Nanobody edits against a SnoaL-like domain-containing protein

Our target was this SnoaL-like domain-containing protein: MSNKEIVVKAMKEFFVDRDHNAIEKYWQENYIQHNPGMIDGHPGLRDILKNSIDSGFKWEPGIFVESGDLVIAHSEVHGWGPNPLIVVDIFRFEDGKIAEHWDVVQEEVPASKTASGNSMTSFNRKGSDK

Our starting nanobody, the first baseline, was this: QVQLQESGGGLVQAGGSLRLSCTASGRTAGIGYMGWFRQAPGKEREFVATVLLASGKTDYADSVKGRFTISRDNAKNTVYLQMNSLKPEDTAVYYCAAGFFFLGPSRDKFHYWGQGTQVTVSS

Structure prediction before any mutation:
């Protein structure tokens, strides 16, 4: 199973199935977190999972790219603010598990309000509001 | 939609103490840090203190270090500002503010604001 396939399974089991066992299954115990509002390790993931359950969080996957031990995921998320968020996640793998994570986050602007009329996500077309 | 409600303001003599509270309600998921700002008449709003909700890590403006303490109670979605050794120059409207945990702690990136509570320090 490729590192990209592992990320897809991990994100689904964590955010969609809300399965606490996903944490130990897919993330290293000494997992390093670079998001400035999150903490390291499995305790940080438990906080995020609880928050996602409480908020009715939705993860909508888009594009995944794998290069070496890195996987990049471009996705849309709901539930963590007044607007959807466009997120790029970067995962580093070590021994078949997620060892390190960075992200970049932007609030979504609807396609009807972008300068081009294009959505911010590569999986939507011009003029699509849904 | 997040609402922030401040309480605990009032009139106090110089050298005295006050404790402000701010409770977050509504869609509070996604809030990662909360803080306090203040605005005196004719002045710009200024940063006072902030706390990361996940770790409890704090940051303070130089003008309040050693006198003010910010703390949080995550079970109550509440932060507190303990203000000791108050001075007349601490007189201001104090505003609670909150920011998204994805964007990280900041002195200037707050997305939600309370209505403010007046603190008046008499000489």
């Amino acid at each position: 199973m490729s590192n990209k396939e592992i990320v897809v399974k991990a994100m689904k089991e964590f955010f969609v199935d809300r399965d606490h066992n996903a944490i130990e299954k897919y993330w290293q115990e000494n997992y390093i977190q670079h998001n400035p509002g999150m903490i390291d390790g499995h305790p940080g993931l438990r906080d995020i999972l609880k928050n996602s359950i409480d908020s009715g969080f939705k993860w909508e996957p888009g594009i995944f790219v794998e290069s070496g031990d890195l996987v990049i995921a471009h996705s849309e998320v709901h539930g963590w603010g007044p607007n959807p968020l466009i997120v790029v996640d970067i995962f580093r793998f070590e021994d078949g598990k997620i060892a390190e994570h960075w992200d970049v986050v932007q609030e979504e602007v609807p396609a009807s309000k972008t300068a081009s009329g294009n959505s911010m996500t590569s999986f939507n077309r011009k003029g699509s509001d849904k | 939609q997040v609402q922030l409600q401040e309480s605990g303001g009032g009139l106090v003599q110089a050298g005295g103490s006050l404790r402000l509270s701010c409770t977050a309600s509504g869609r509070t998921a996604g809030i990662g840090y909360m803080g306090w700002f203040r605005q005196a008449p004719g002045k710009e709003r200024e940063f006072v203190a902030t706390v990361l909700l996940a770790s409890g890590k704090t940051d303070y403006a130089d003008s309040v270090k050693g006198r003010f303490t910010i703390s949080r109670d995550n079970a109550k979605n509440t932060v507190y500002l303990q203000m000791n050794s108050l001075k007349p120059e601490d007189t201001a409207v104090y505003y609670c503010a909150a920011g998204f945990f994805f964007l990280g702690p900041s002195r200037d990136k707050f997305h939600y604001w309370g209505q403010g509570t007046q603190v008046t320090v008499s000489s």

Numbering runs sequentially along each chain. Every structure and binding effect described here was computed, not measured.

The target's site comprised loop stretches around Gly37, Asp54 and Trp80, helical residues from Asp47 to Ser52, and strand residues Leu85, Val105 and Glu107. The binder initially approached it with Phe100, Phe101 and Phe102 of CDR3, which all touched target Trp80, and Ala29 of CDR1, which rested on target Ser55.

Variant 1. We began in CDR3 with F101L+L103F. Phe101 lay against target Gly37, Met38 and Trp80, with a backbone hydrogen bond to Gly37; Leu103 grazed target Pro36. Predicted binding appeared unaffected, so the baseline stayed. Leu101 kept the packing without the bond, while Phe103 reached target Leu85 and Glu107, perhaps offsetting the loss.

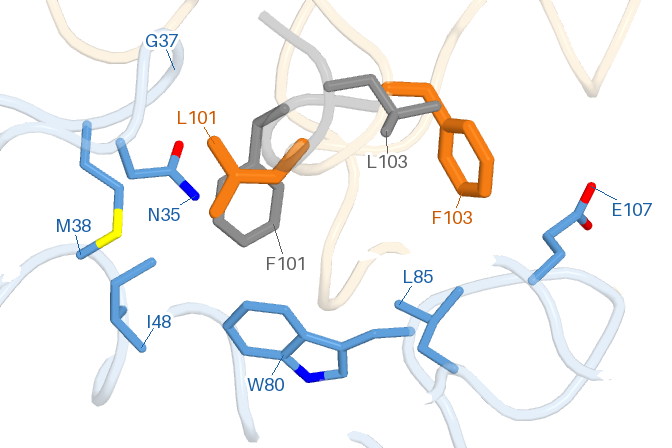
F101L+L103F near target Gly37, Trp80 and Leu85, with old side chains gray, new ones orange and target residues blue. Throughout, dashed lines are the polar contacts of just the one model drawn; the description keeps to bonds found in a majority of the models.

Variant 2. Next came G30M+F100D+F102H. Gly30 brushed target Asn51 and Trp80, Phe100 covered target Trp80, Gly81 and Pro82, and Phe102 met target Met38, Trp80, Leu85 and Val105. Against the baseline, this likely lost on binding and was dropped. The pose shifted: Met30 made little contact and Asp100 none that lasted, though His102 hydrogen-bonded to target Asn35. Polar replacements probably suited this hydrophobic patch poorly.

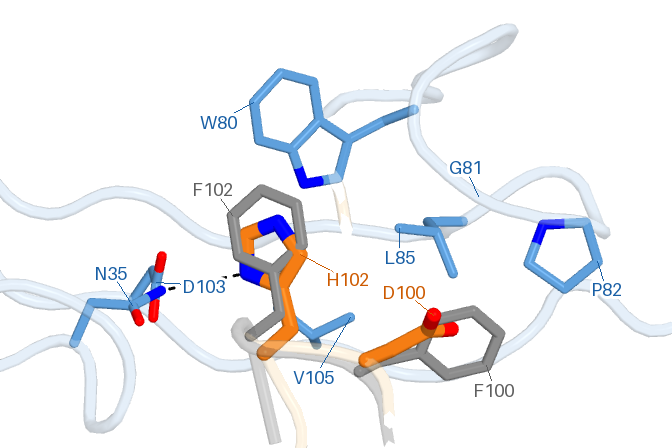
F102H and F100D with target Asn35, Trp80 and Val105.

Variant 3. G30A+F102M changed the same lightly touching glycine and well-packed phenylalanine. Predicted binding improved, making this the baseline. Ala30 settled on target Trp80, and Met102 retained target Trp80, Leu85 and Val105. Binder Arg27 bonded to the target's Ser55 backbone, while binder Phe101 gained target Ile48 but lost its backbone bond. Extra packing may have helped, though neither edit was isolated.

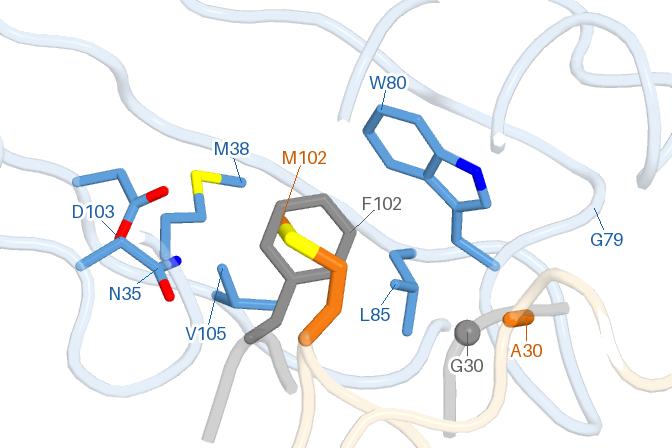
F102M+G30A with target Met38, Trp80 and Leu85.

Variant 4. A30L enlarged the alanine resting on target Trp80. Versus the baseline, it was predicted to bind far worse, and we kept alanine. Leu30 still touched the tryptophan, but binder Ala29 left target Asp54 and Ser55, and binder Leu103 left target Leu85. The bulk probably displaced the loops.

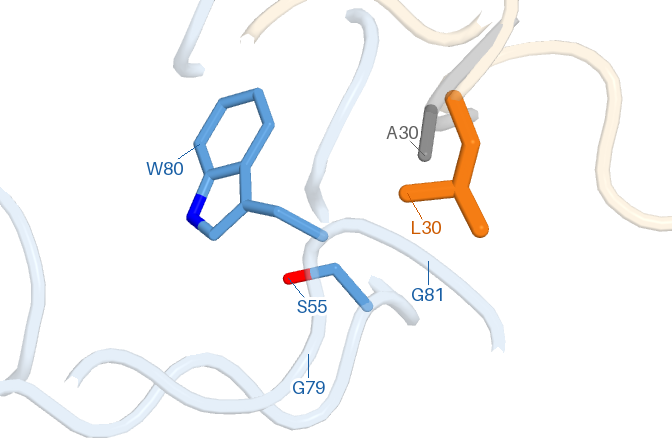
A30L with target Ser55 and Trp80.

Variant 5. F100S+F101L replaced two rings, one on target Trp80, Gly81 and Pro82, the other on target Met38, Ile48 and Trp80. The computed effect on binding was a reduction, leaving the baseline standing. Ser100 bonded to the target's Trp80 backbone, and Leu101 touched target Asn51 and Trp80. The new bond apparently could not repay the lost aromatic surface.

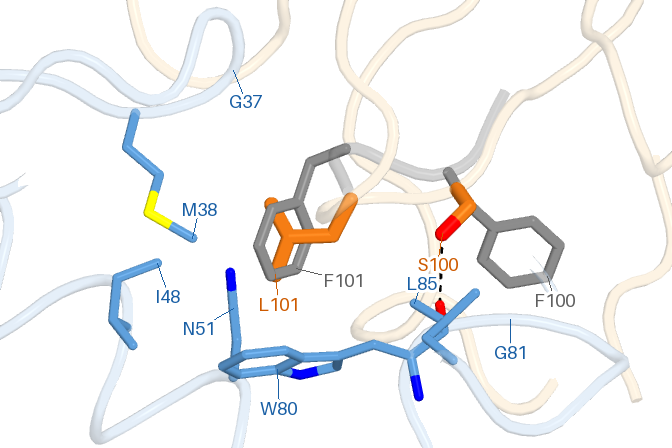
F100S+F101L with target Ile48, Asn51 and Trp80.

Variant 6. A29D+F101L paired that same leucine edit with a change to Ala29, which sat on target Asp54 and Ser55. With these edits, modelled binding appeared diminished, and neither was kept. Leu101 preserved the old packing, while Asp29 moved to target Ser52. Repulsion from target Asp54 may have contributed.

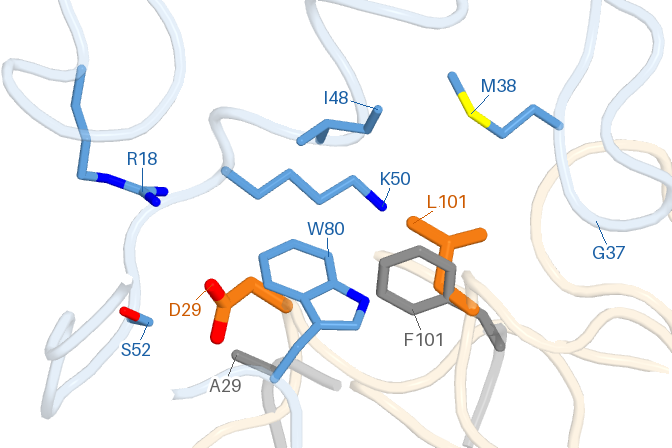
A29D+F101L with target Ile48, Ser52 and Trp80.

Variant 7. In A54V+M102F, CDR2's Ala54 had skimmed target Gly37 and Ile39, and Met102 had contacted target Trp80, Leu85 and Val105. The pair likely tied on binding, so the baseline held. Val54 engaged target Ile39 and Asp47; Phe102 kept methionine's partners and added a backbone bond to target Asn35. Packing lost at binder Phe101 and Leu103 may have cancelled those gains.

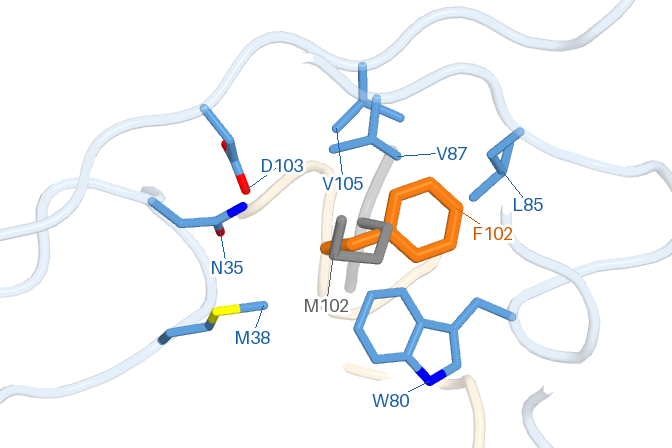
M102F with target Asn35, Trp80 and Val105.

Variant 8. F101L+P105K altered Phe101, on target Met38, Ile48 and Trp80, and CDR3's Pro105, on target Pro36. Predicted binding deteriorated sharply, and the variant was discarded. It could not be placed reliably on the target. Since Leu101 had been tolerated in variant 1, losing proline's rigidity was a plausible but unproven cause.

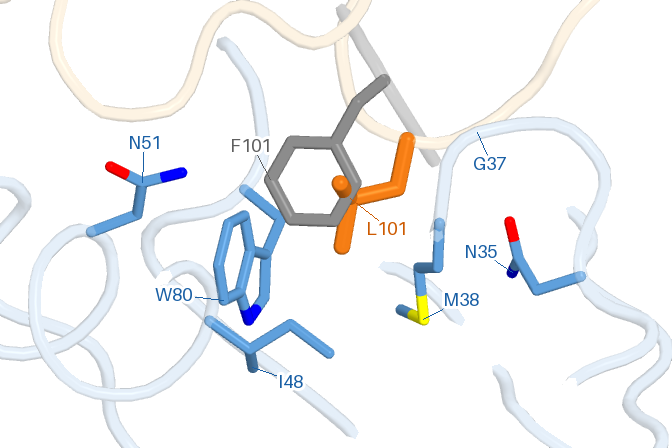
F101L with target Met38, Ile48 and Trp80.

Variant 9. T28I+F100S+F101L repeated variant 5's replacement of the rings on target Trp80, adding an edit at Thr28, which had no lasting contact. It was expected to bind worse than the baseline, which remained. Ile28 found no partner either, and the other contacts matched variant 5, again suggesting that the rings mattered.

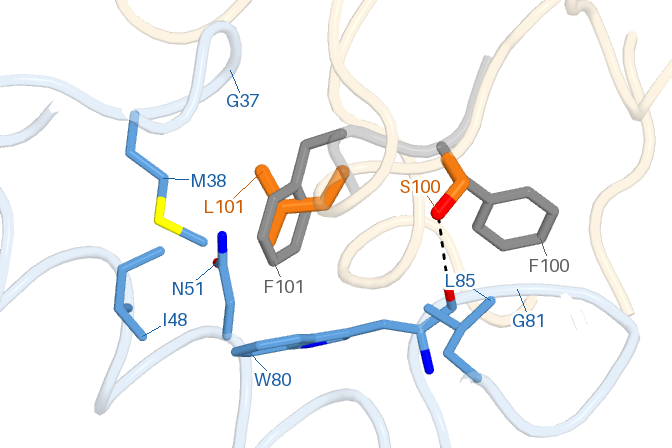
F100S+F101L with target Met38, Asn51 and Trp80.

Variant 10. H111Y changed a CDR3 histidine at the fringe of target Pro82. Its computed effect on binding was an improvement, and it became the baseline. Tyr111 packed against that proline, whose ring offers a good nonpolar face for an aromatic side chain. That probably explained the gain, although other contacts shifted too.

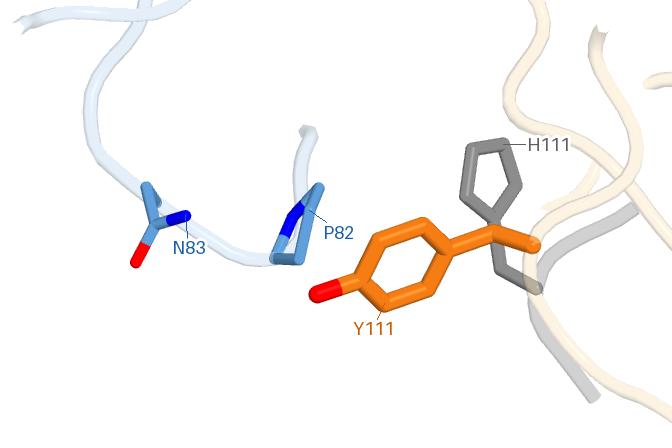
H111Y with target Pro82 and Asn83.

Variant 11. A30G+Y33R+M102F restored two original residues and changed CDR1's Tyr33, which lacked stable contact. Ala30 had touched target Trp80, and Met102 target Trp80, Leu85 and Val87. Predicted binding appeared enhanced, and all three edits were carried forward. In a shifted pose, Gly30's backbone bonded to target Ser52, and Phe102 met target Trp80, Leu85 and Val105. Binder Arg27 formed a salt bridge with target Asp54 and bonded to the target's Gly79 backbone. This CDR1 anchoring may have helped; Arg33 had no steady partner, leaving its role unexplained.

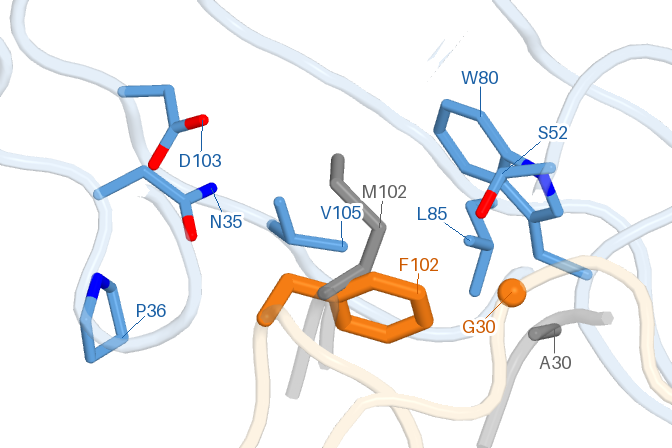
M102F and A30G with target Ser52, Trp80 and Leu85.

Variant 12. L52A trimmed a CDR2 leucine that only grazed target Pro36 and Gly37. It likely lost heavily on binding, so leucine stayed. No dependable pose emerged. Such faint contacts hardly explained this; the leucine may have supported the binder's own loops.

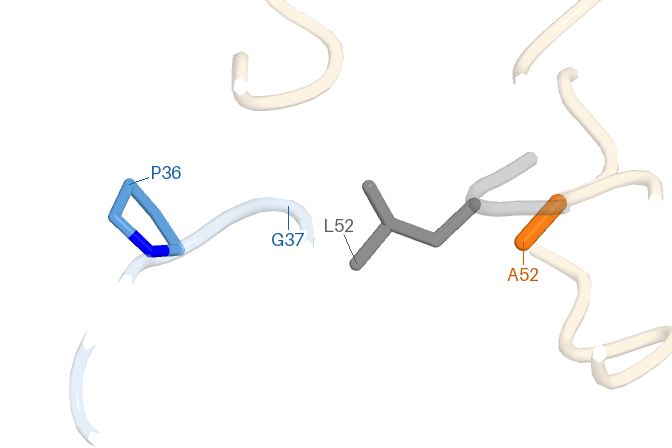
L52A with target Pro36 and Gly37.

Variant 13. G30N+L52F+F101W enlarged three residues: Gly30, bonded to target Ser52; that same Leu52; and Phe101, nestled among target Asn35, Gly37, Met38, Ile48 and Trp80. Predicted binding deteriorated greatly, and the baseline stood. Asn30 bonded to target Ser52 and Trp80, Phe52 pressed on target Pro36 and Gly37, and Trp101 kept the packing but not the backbone bond to Gly37. Binder Arg27 lost packing, so crowding may have outweighed the additions.

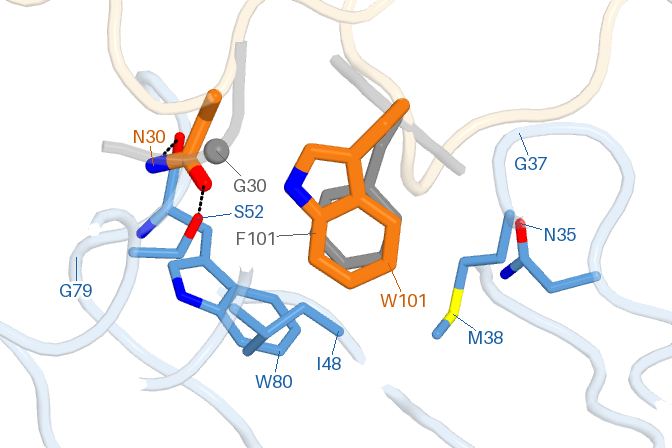
F101W and G30N with target Gly37, Ser52 and Trp80.

Variant 14. R27V+A29T+F100Y changed the arginine paired with target Asp54, the alanine on target Ser52, and the ring on target Trp80 and Gly81. It was predicted to bind far worse and was set aside. The pose moved, Val27 lost steady contact, Thr29 scarcely reached the target, and binder Gly30's bond vanished. Tyr100 kept its partners, pointing toward CDR1 as the likelier cause.

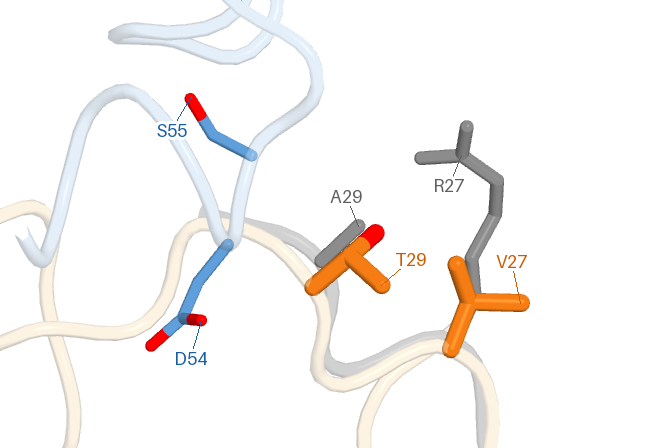
R27V and A29T with target Asp54 and Ser55, the old binder laid onto the new pose.

Variant 15. G30A+R33K edited the glycine bonded to target Ser52 and the arginine without a steady partner. The computed effect on binding was a large reduction, so neither edit survived. Ala30 returned to target Trp80, Lys33 found no partner, and binder Arg27 lost its salt bridge and backbone bond. Alanine had accompanied a gain in variant 3, so any cost probably depended on this newer pose; lysine could equally have been responsible.

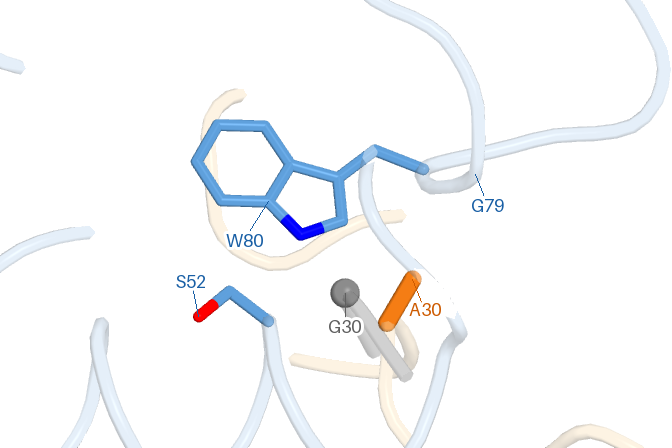
G30A with target Ser52, Gly79 and Trp80.

The best design overall was variant 11: QVQLQESGGGLVQAGGSLRLSCTASGRTAGIGRMGWFRQAPGKEREFVATVLLASGKTDYADSVKGRFTISRDNAKNTVYLQMNSLKPEDTAVYYCAAGFFFLGPSRDKFYYWGQGTQVTVSS

It differed from the start only by Y33R+H111Y, yet was predicted to bind far better, with a confidently modelled interface.

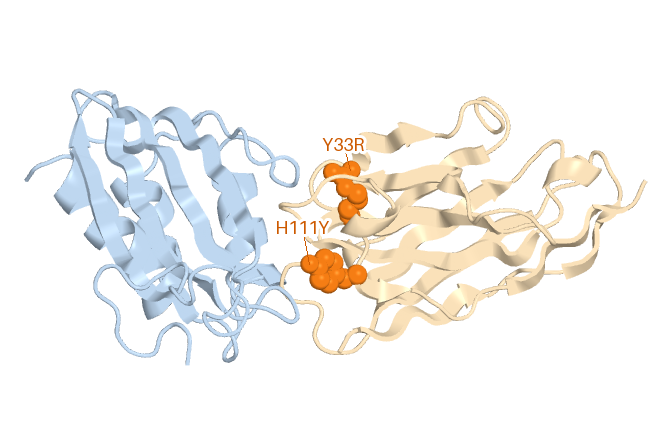
The whole final complex, target pale blue and binder pale orange, with side chains that differ from the start as orange spheres.

What did this target want? The predictions favored hydrophobic CDR3 side chains around its Trp80: phenylalanine at binder positions 100 and 101, the latter also backbone-bonded to target Gly37, and phenylalanine or methionine at 102, against target Leu85 and Val105. They favored binder Tyr111, which ended up on target Pro82 and hydrogen-bonded to target Glu107. In CDR1, they favored Arg27 facing target Asp54, with small Ala29 and Gly30 beside target Ser52. Binder Leu52, Arg33 and Pro105 seemed worth preserving, though their roles were uncertain. The predictions discouraged bulk at binder position 30 and, less directly because other edits came along, an acid at 29 and small polar or charged replacements for the ring at 100.